The starting design is a nanobody (VHH) that lays its three CDRs and part of its framework across the strands and neighboring loops of UPF0102 protein XD89_0222, from Chloroflexota. Every structure here is a prediction, and every outcome is inferred from those predictions rather than measured.

Target sequence: MAHGYRKTLGDWGEQAASTYLEKLGYEIIARNFHTRHGELDLIAMKDKCLCFIEVKTRSNHAYGLGEEAITAKKLQAMLASIAVYLESLGNEAPIEWQIDAVIVEGYKGDPAPMILHFENIGEDAL

Starting nanobody: QVQLVETGGGLVQPGGSLRLSCTASGFDFSGAIMTWYRQAPGKQRELVAVIIVLFNKTNYTDSVRGRFTISRDNTKNMVYLQMNSLKPEDTAVYYCNVLDNDSWGQGTQVTVSS

Backbone model:
Amino acid sequence: MAHGYRKTLGDWGEQAASTYLEKLGYEIIARNFHTRHGELDLIAMKDKCLCFIEVKTRSNHAYGLGEEAITAKKLQAMLASIAVYLESLGNEAPIEWQIDAVIVEGYKGDPAPMILHFENIGEDAL
Amino acid sequence: QVQLVETGGGLVQPGGSLRLSCTASGFDFSGAIMTWYRQAPGKQRELVAVIIVLFNKTNYTDSVRGRFTISRDNTKNMVYLQMNSLKPEDTAVYYCNVLDNDSWGQGTQVTVSS
């Protein structure tokens, strides 16, 4: 029950984030890219910069258990998956890439969800 | 068990400032996405500010951008909301929370009135 709802809400949140990003001029290249290290939620391109986007979806109806935070362990898994993706592009990989976060708050089918976009997270963490 | 305690509210005149504090326990603070929400009488609780603790990255709803600043202290597991240029519209009970936690504390009342 809760697992199925959370997956459906997450799928909606990723679509909402994708629509938001496309309106800002991003090209969505891939969704739910799986590797042995985990999943990359969205991969997008803007201005020759490859953006790896973690999407966190919160229902304003307060359903279910909390989703994973953006922890150091999560970041390490993301970096490993990003390396896999970049290797698949070979010598054609863009020079610039970054990690973003997008928080979506609303409900499935919400025509106007709250979306907060955090660009280039971790730029100051190194 | 997640515990979040809000303090620092009070009565203040328009244009004034307050600093709210949130003490957090019962979860991994360093990896958390921490939030401030507010709820005015007869209105829905609304998001105010967000901080991704690990990266010290913040964002705000448009109504408070430029006036409010969310910050954190990792050594004390605390989150703050510095509220400047307060307006009567900011009158509400303010709540902190960790993202996706569905339990709320008592909040702290902020009243902006002449």

Numbering is sequential along each chain and follows no antibody scheme. The binder's I33, V50, I52 and F55 cover a hydrophobic surface that includes target I70, L75, I103, L116, F118 and I121. Hydrogen bonds surround it, joining binder G31 to target I70, framework Y37 to target R58 and E105, and binder N59 to target H117. CDR3 lies against target R58 and the loop that follows it.

The first trial makes I33→K in CDR1, where isoleucine rests against target I70 and I103. The variant ranks far lower than its parent, the best design so far, and cannot be placed on the target with confidence. Burying a charge between two hydrophobic side chains is the likely cost.

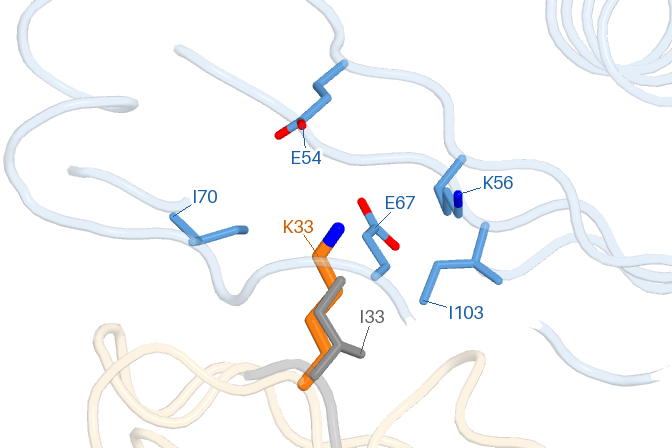
I33→K, with the old side chain in gray, the new one in orange, and target E54, K56, E67, I70 and I103 in blue. Throughout, dashed lines are the polar contacts of just the one model drawn; the text follows the consensus of the predictions, so the two can differ.

G31→Q changes the CDR1 glycine whose backbone hydrogen-bonds to that of target I70. It is predicted to be harmless but no improvement, so the parent stays. Glutamine gives up that bond, touches target T71 and bonds to the backbone of target A72, which binder L54 now also reaches. One hydrogen bond may be standing in for the other.

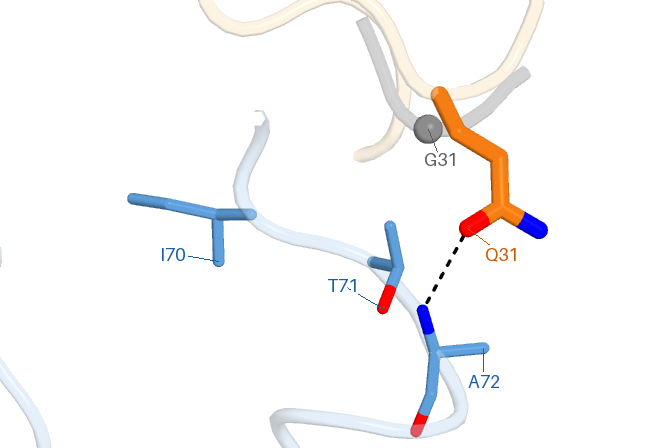
G31→Q beside target I70, T71 and A72.

Next comes N59→I + D100→N. In CDR2, N59 lies on target L116 and F118 and bonds to the H117 backbone; in CDR3, D100 meets target G66 and E67 and bonds to the latter's backbone. The pair is computed to be strongly unfavorable and yields no reliable complex. Isoleucine has no side-chain hydrogen bonding, and asparagine lacks a charge that suits backbone amides. Either loss, or both, could be responsible.

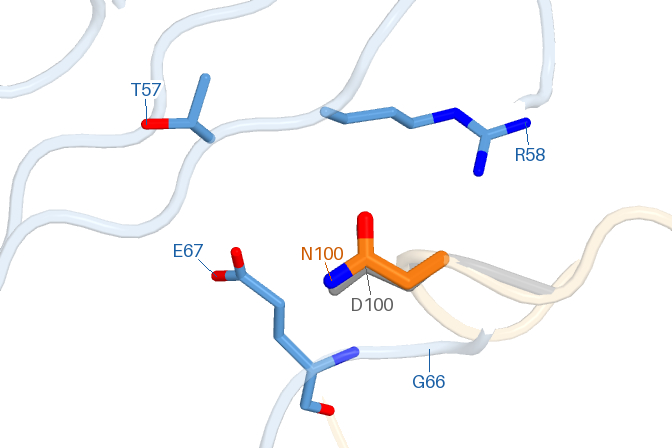
D100→N, laid onto the parent's pose, near target T57, R58, G66 and E67.

F55→M replaces a CDR2 ring that spans target I70, L75, I121, G122 and A125. The ranking is essentially unchanged, and the edit is not kept. Methionine retains target L75 and I121, while binder L54 picks up target A72. A flexible hydrophobic chain apparently covers the part of this patch that matters most.

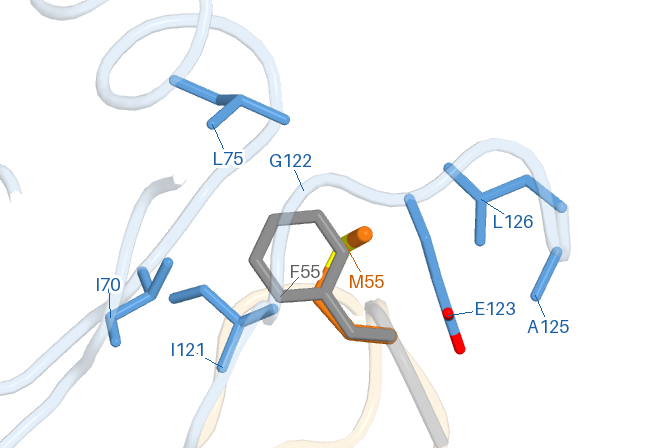
F55→M among target I70, L75, I121, G122 and A125.

F55→L puts a branched side chain in place of the same ring. It ranks about level with the parent, which is retained. Leucine likewise touches just target L75 and I121, and binder L54 again meets target A72, suggesting that this position does not need to be aromatic.

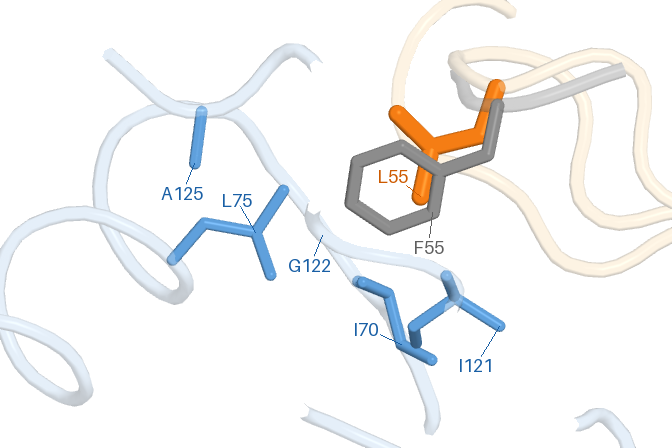
F55→L with target I70, L75, I121, G122 and A125.

In CDR3, L99→F enlarges a residue that sits against target R58 and I103. The variant is predicted to bind better and becomes the parent. Phenylalanine keeps both neighbors and extends to target K56 and T57. Lysine and arginine have long hydrocarbon stems, and a flat ring probably covers this stretch of strand more fully than leucine can.

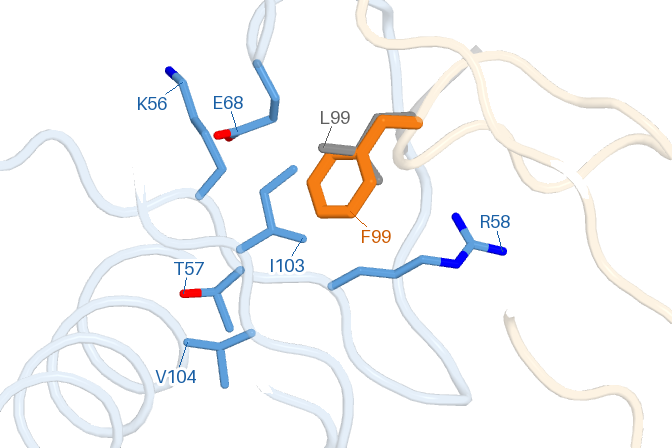
L99→F against target K56, T57, R58, E68 and I103.

With F99 in place, F55→L is tried again, removing the ring from the patch around target I70, L75 and I121. The computed effect is neutral, and F55 stays. Leucine holds on to target L75 and I121, and binder K57 now touches target F118. The tolerance here seems unaffected by the CDR3 edit.

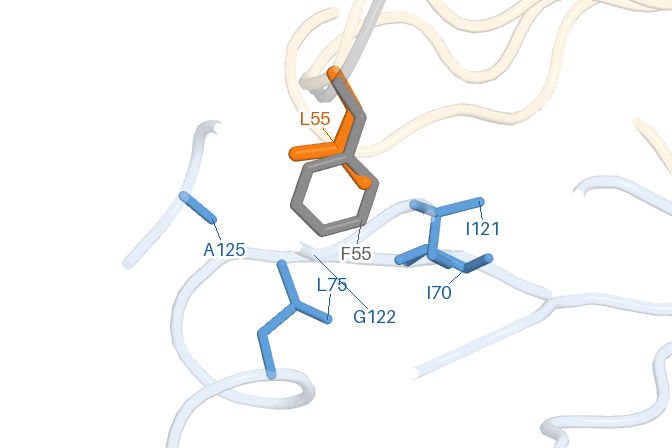
F55→L in the F99 parent, with target I70, L75, I121, G122 and A125.

G31→Y puts a large ring on the glycine that pairs with the target I70 backbone. This is predicted to be harmful and is dropped. Tyrosine contacts target T71, but the backbone bond disappears, and binder I52 comes away from target I70. Unlike glutamine, it forms no substitute hydrogen bond, which may explain the difference.

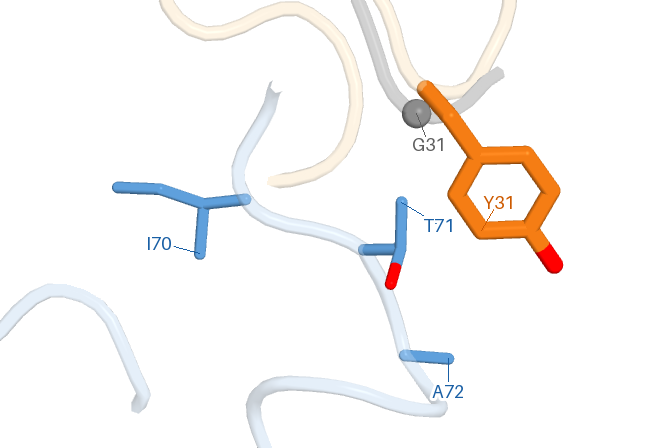
G31→Y next to target I70, T71 and A72.

I52→L moves the branch point of a CDR2 side chain that touches target I70 and F118. It ranks higher and is carried forward with F99. Leucine stays on target F118 but trades I70 for I121. Since size and hydrophobicity hardly change, the gain presumably comes from a closer match in shape.

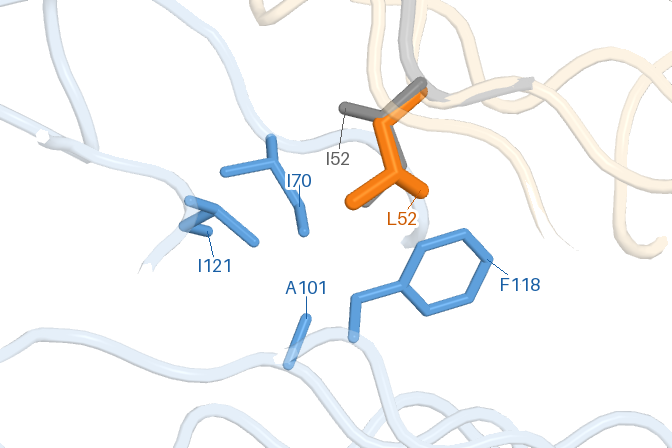
I52→L among target I70, A101, F118 and I121.

The following trial combines T58→S + N101→G. Binder T58, in CDR2, only grazes target F118, while N101, in CDR3, touches target L65 and bonds through its backbone to target R58. Together the edits are computed to be favorable, and both enter the parent. S58 remains peripheral, and G101 keeps the backbone bond while leaving target L65. Elsewhere, binder L47 reaches target E105, binder K57 forms a salt bridge with target D124, and the F99 backbone bonds to target R58. Glycine's flexibility might let CDR3 settle more closely, but neither edit is tested alone, so the credit stays with the pair.

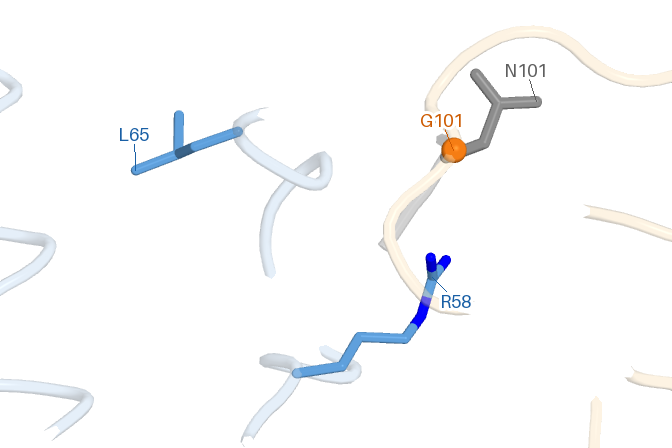
N101→G beside target R58 and L65.

F55→Y adds a hydroxyl to the ring lying on target I70, L75, I121, G122 and A125. The variant is predicted to bind worse and is set aside. Tyrosine touches the same residues, yet binder L47 loses target E105 and binder D100 loses a bond to the target G66 backbone. The local contacts do not explain the result, though a polar tip may be costly in this largely hydrophobic spot.

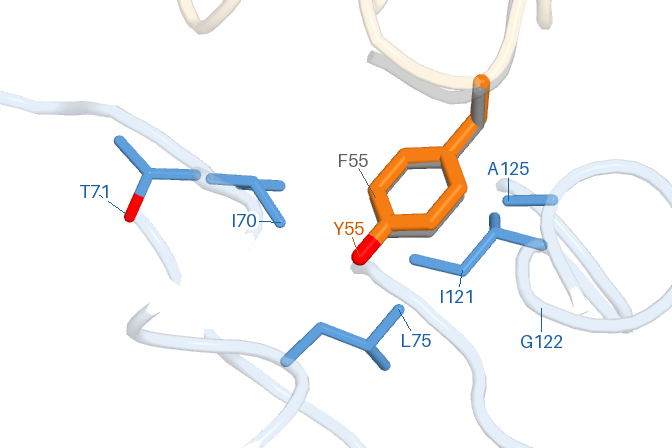
F55→Y with target I70, T71, L75, I121, G122 and A125.

G31→Y returns on the current parent, where glycine still bonds to the target I70 backbone. This time it ranks far lower. The ring lies on target T71 and A72 with the backbone bond gone, and binder I33, L47 and L52 lose target K56, E105 and I121, respectively. Making room for tyrosine seems to shift the nanobody well beyond CDR1.

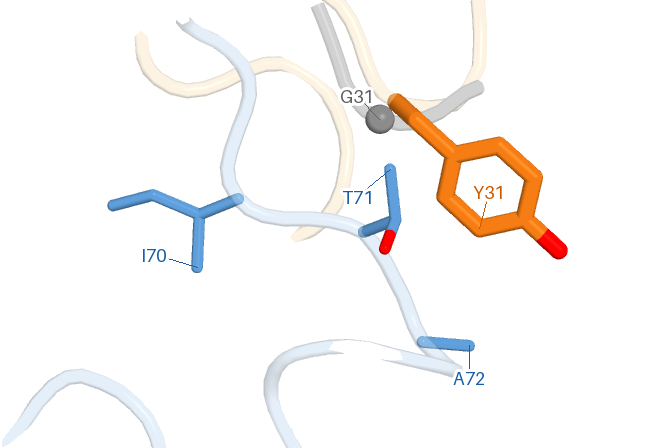
G31→Y in the later parent, beside target I70, T71 and A72.

F55→K brings a positive charge to the ring's place between target I70, L75 and I121. It is predicted to be very harmful. Lysine abandons that patch for target D124, while binder K57 loses its salt bridge to that aspartate and bonds instead to the backbones of target E119 and N120. Uncovering the hydrophobic surface and displacing an existing ion pair probably both contribute.

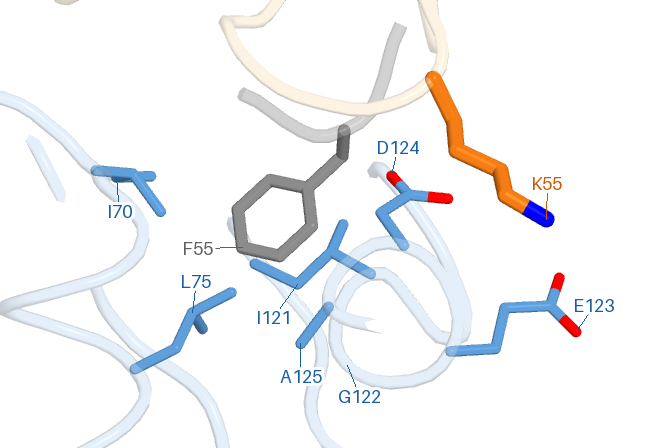
F55→K near target I70, L75, I121, D124 and A125.

G31→L sets an aliphatic side chain at the glycine bonded to target I70. The result is computed to be highly unfavorable. Leucine touches target T71 without the backbone bond; binder I33 loses target K56 and I103, and binder L47 loses target E105. As with tyrosine, added bulk with no compensating hydrogen bond appears to unseat the neighbors.

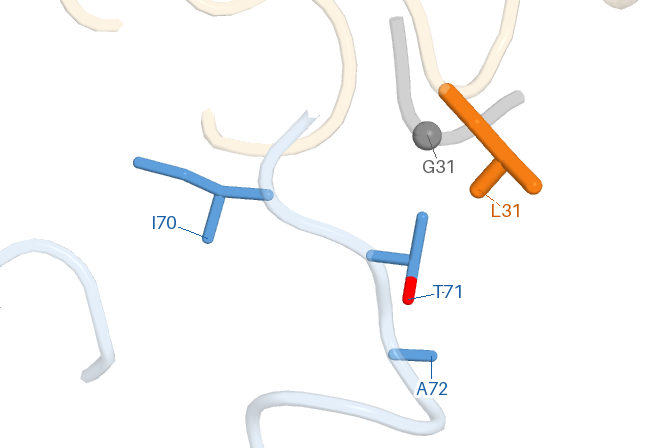
G31→L alongside target I70, T71 and A72.

V50→M lengthens a CDR2 residue seated on target L116 and F118. The variant is predicted to bind far worse. Methionine keeps both and adds target I103, and binder D100 gains target R58, but binder I33 loses target I103, and framework Y37 and L47 no longer pack against target E105. The longer chain likely crowds a space that is already filled.

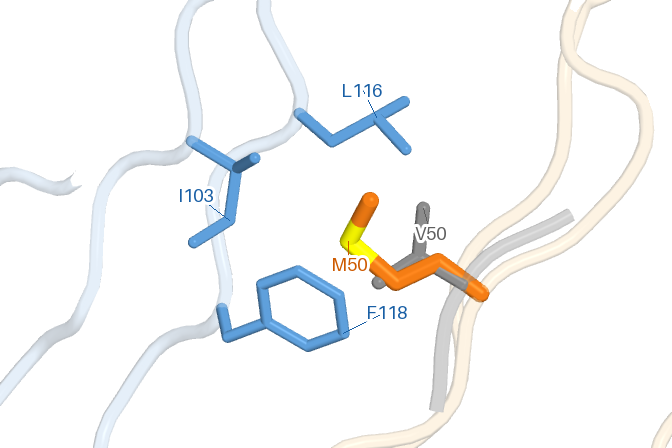
V50→M against target I103, L116 and F118.

L52→S swaps the leucine on target F118 and I121 for a small polar residue. It ranks far below the parent, and no dependable binding arrangement emerges. Since isoleucine and leucine are both accommodated, serine probably leaves a gap in the hydrophobic center of the interface.

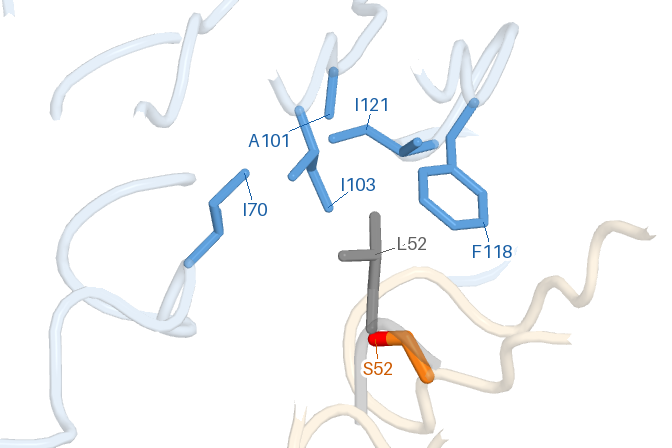
L52→S with target I70, A101, I103, F118 and I121.

The best design overall carries I52→L + T58→S + L99→F + N101→G. It ranks far higher than the start, and its interface is predicted with confidence.

Final nanobody: QVQLVETGGGLVQPGGSLRLSCTASGFDFSGAIMTWYRQAPGKQRELVAVILVLFNKSNYTDSVRGRFTISRDNTKNMVYLQMNSLKPEDTAVYYCNVFDGDSWGQGTQVTVSS

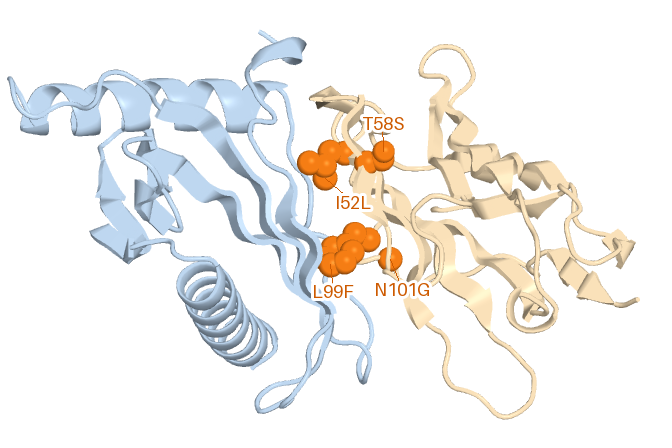
The final complex, with the target in pale blue, the binder in pale orange and the side chains that differ from the start as orange spheres.

The predictions favor a binder that covers this target's hydrophobic surface with closely fitted nonpolar side chains. That means isoleucine at binder position 33 against target I70 and I103, a compact valine at 50 against target L116 and F118, leucine at 52 against target F118 and I121, and phenylalanine at 99 across target K56 to R58 and I103. Position 55 needs a hydrophobic residue that reaches target L75 and I121; phenylalanine, leucine and methionine rank alike where compared.

Around that core, the favored model keeps a polar rim. Binder G31 pairs with the target I70 backbone, Y37 bonds to target R58 and E105, and K57 pairs with target D124. Binder N59 and D100 bond to the target backbone at H117 and at G66 and E67, and are best left in place, although they are only tested together. The same limit applies to the benefit of binder S58 and G101. The predictions argue against lysine at 33 or 55, tyrosine at 55, a small polar residue at 52, a longer chain at 50, and bulk at 31 that costs the backbone hydrogen bond without replacing it.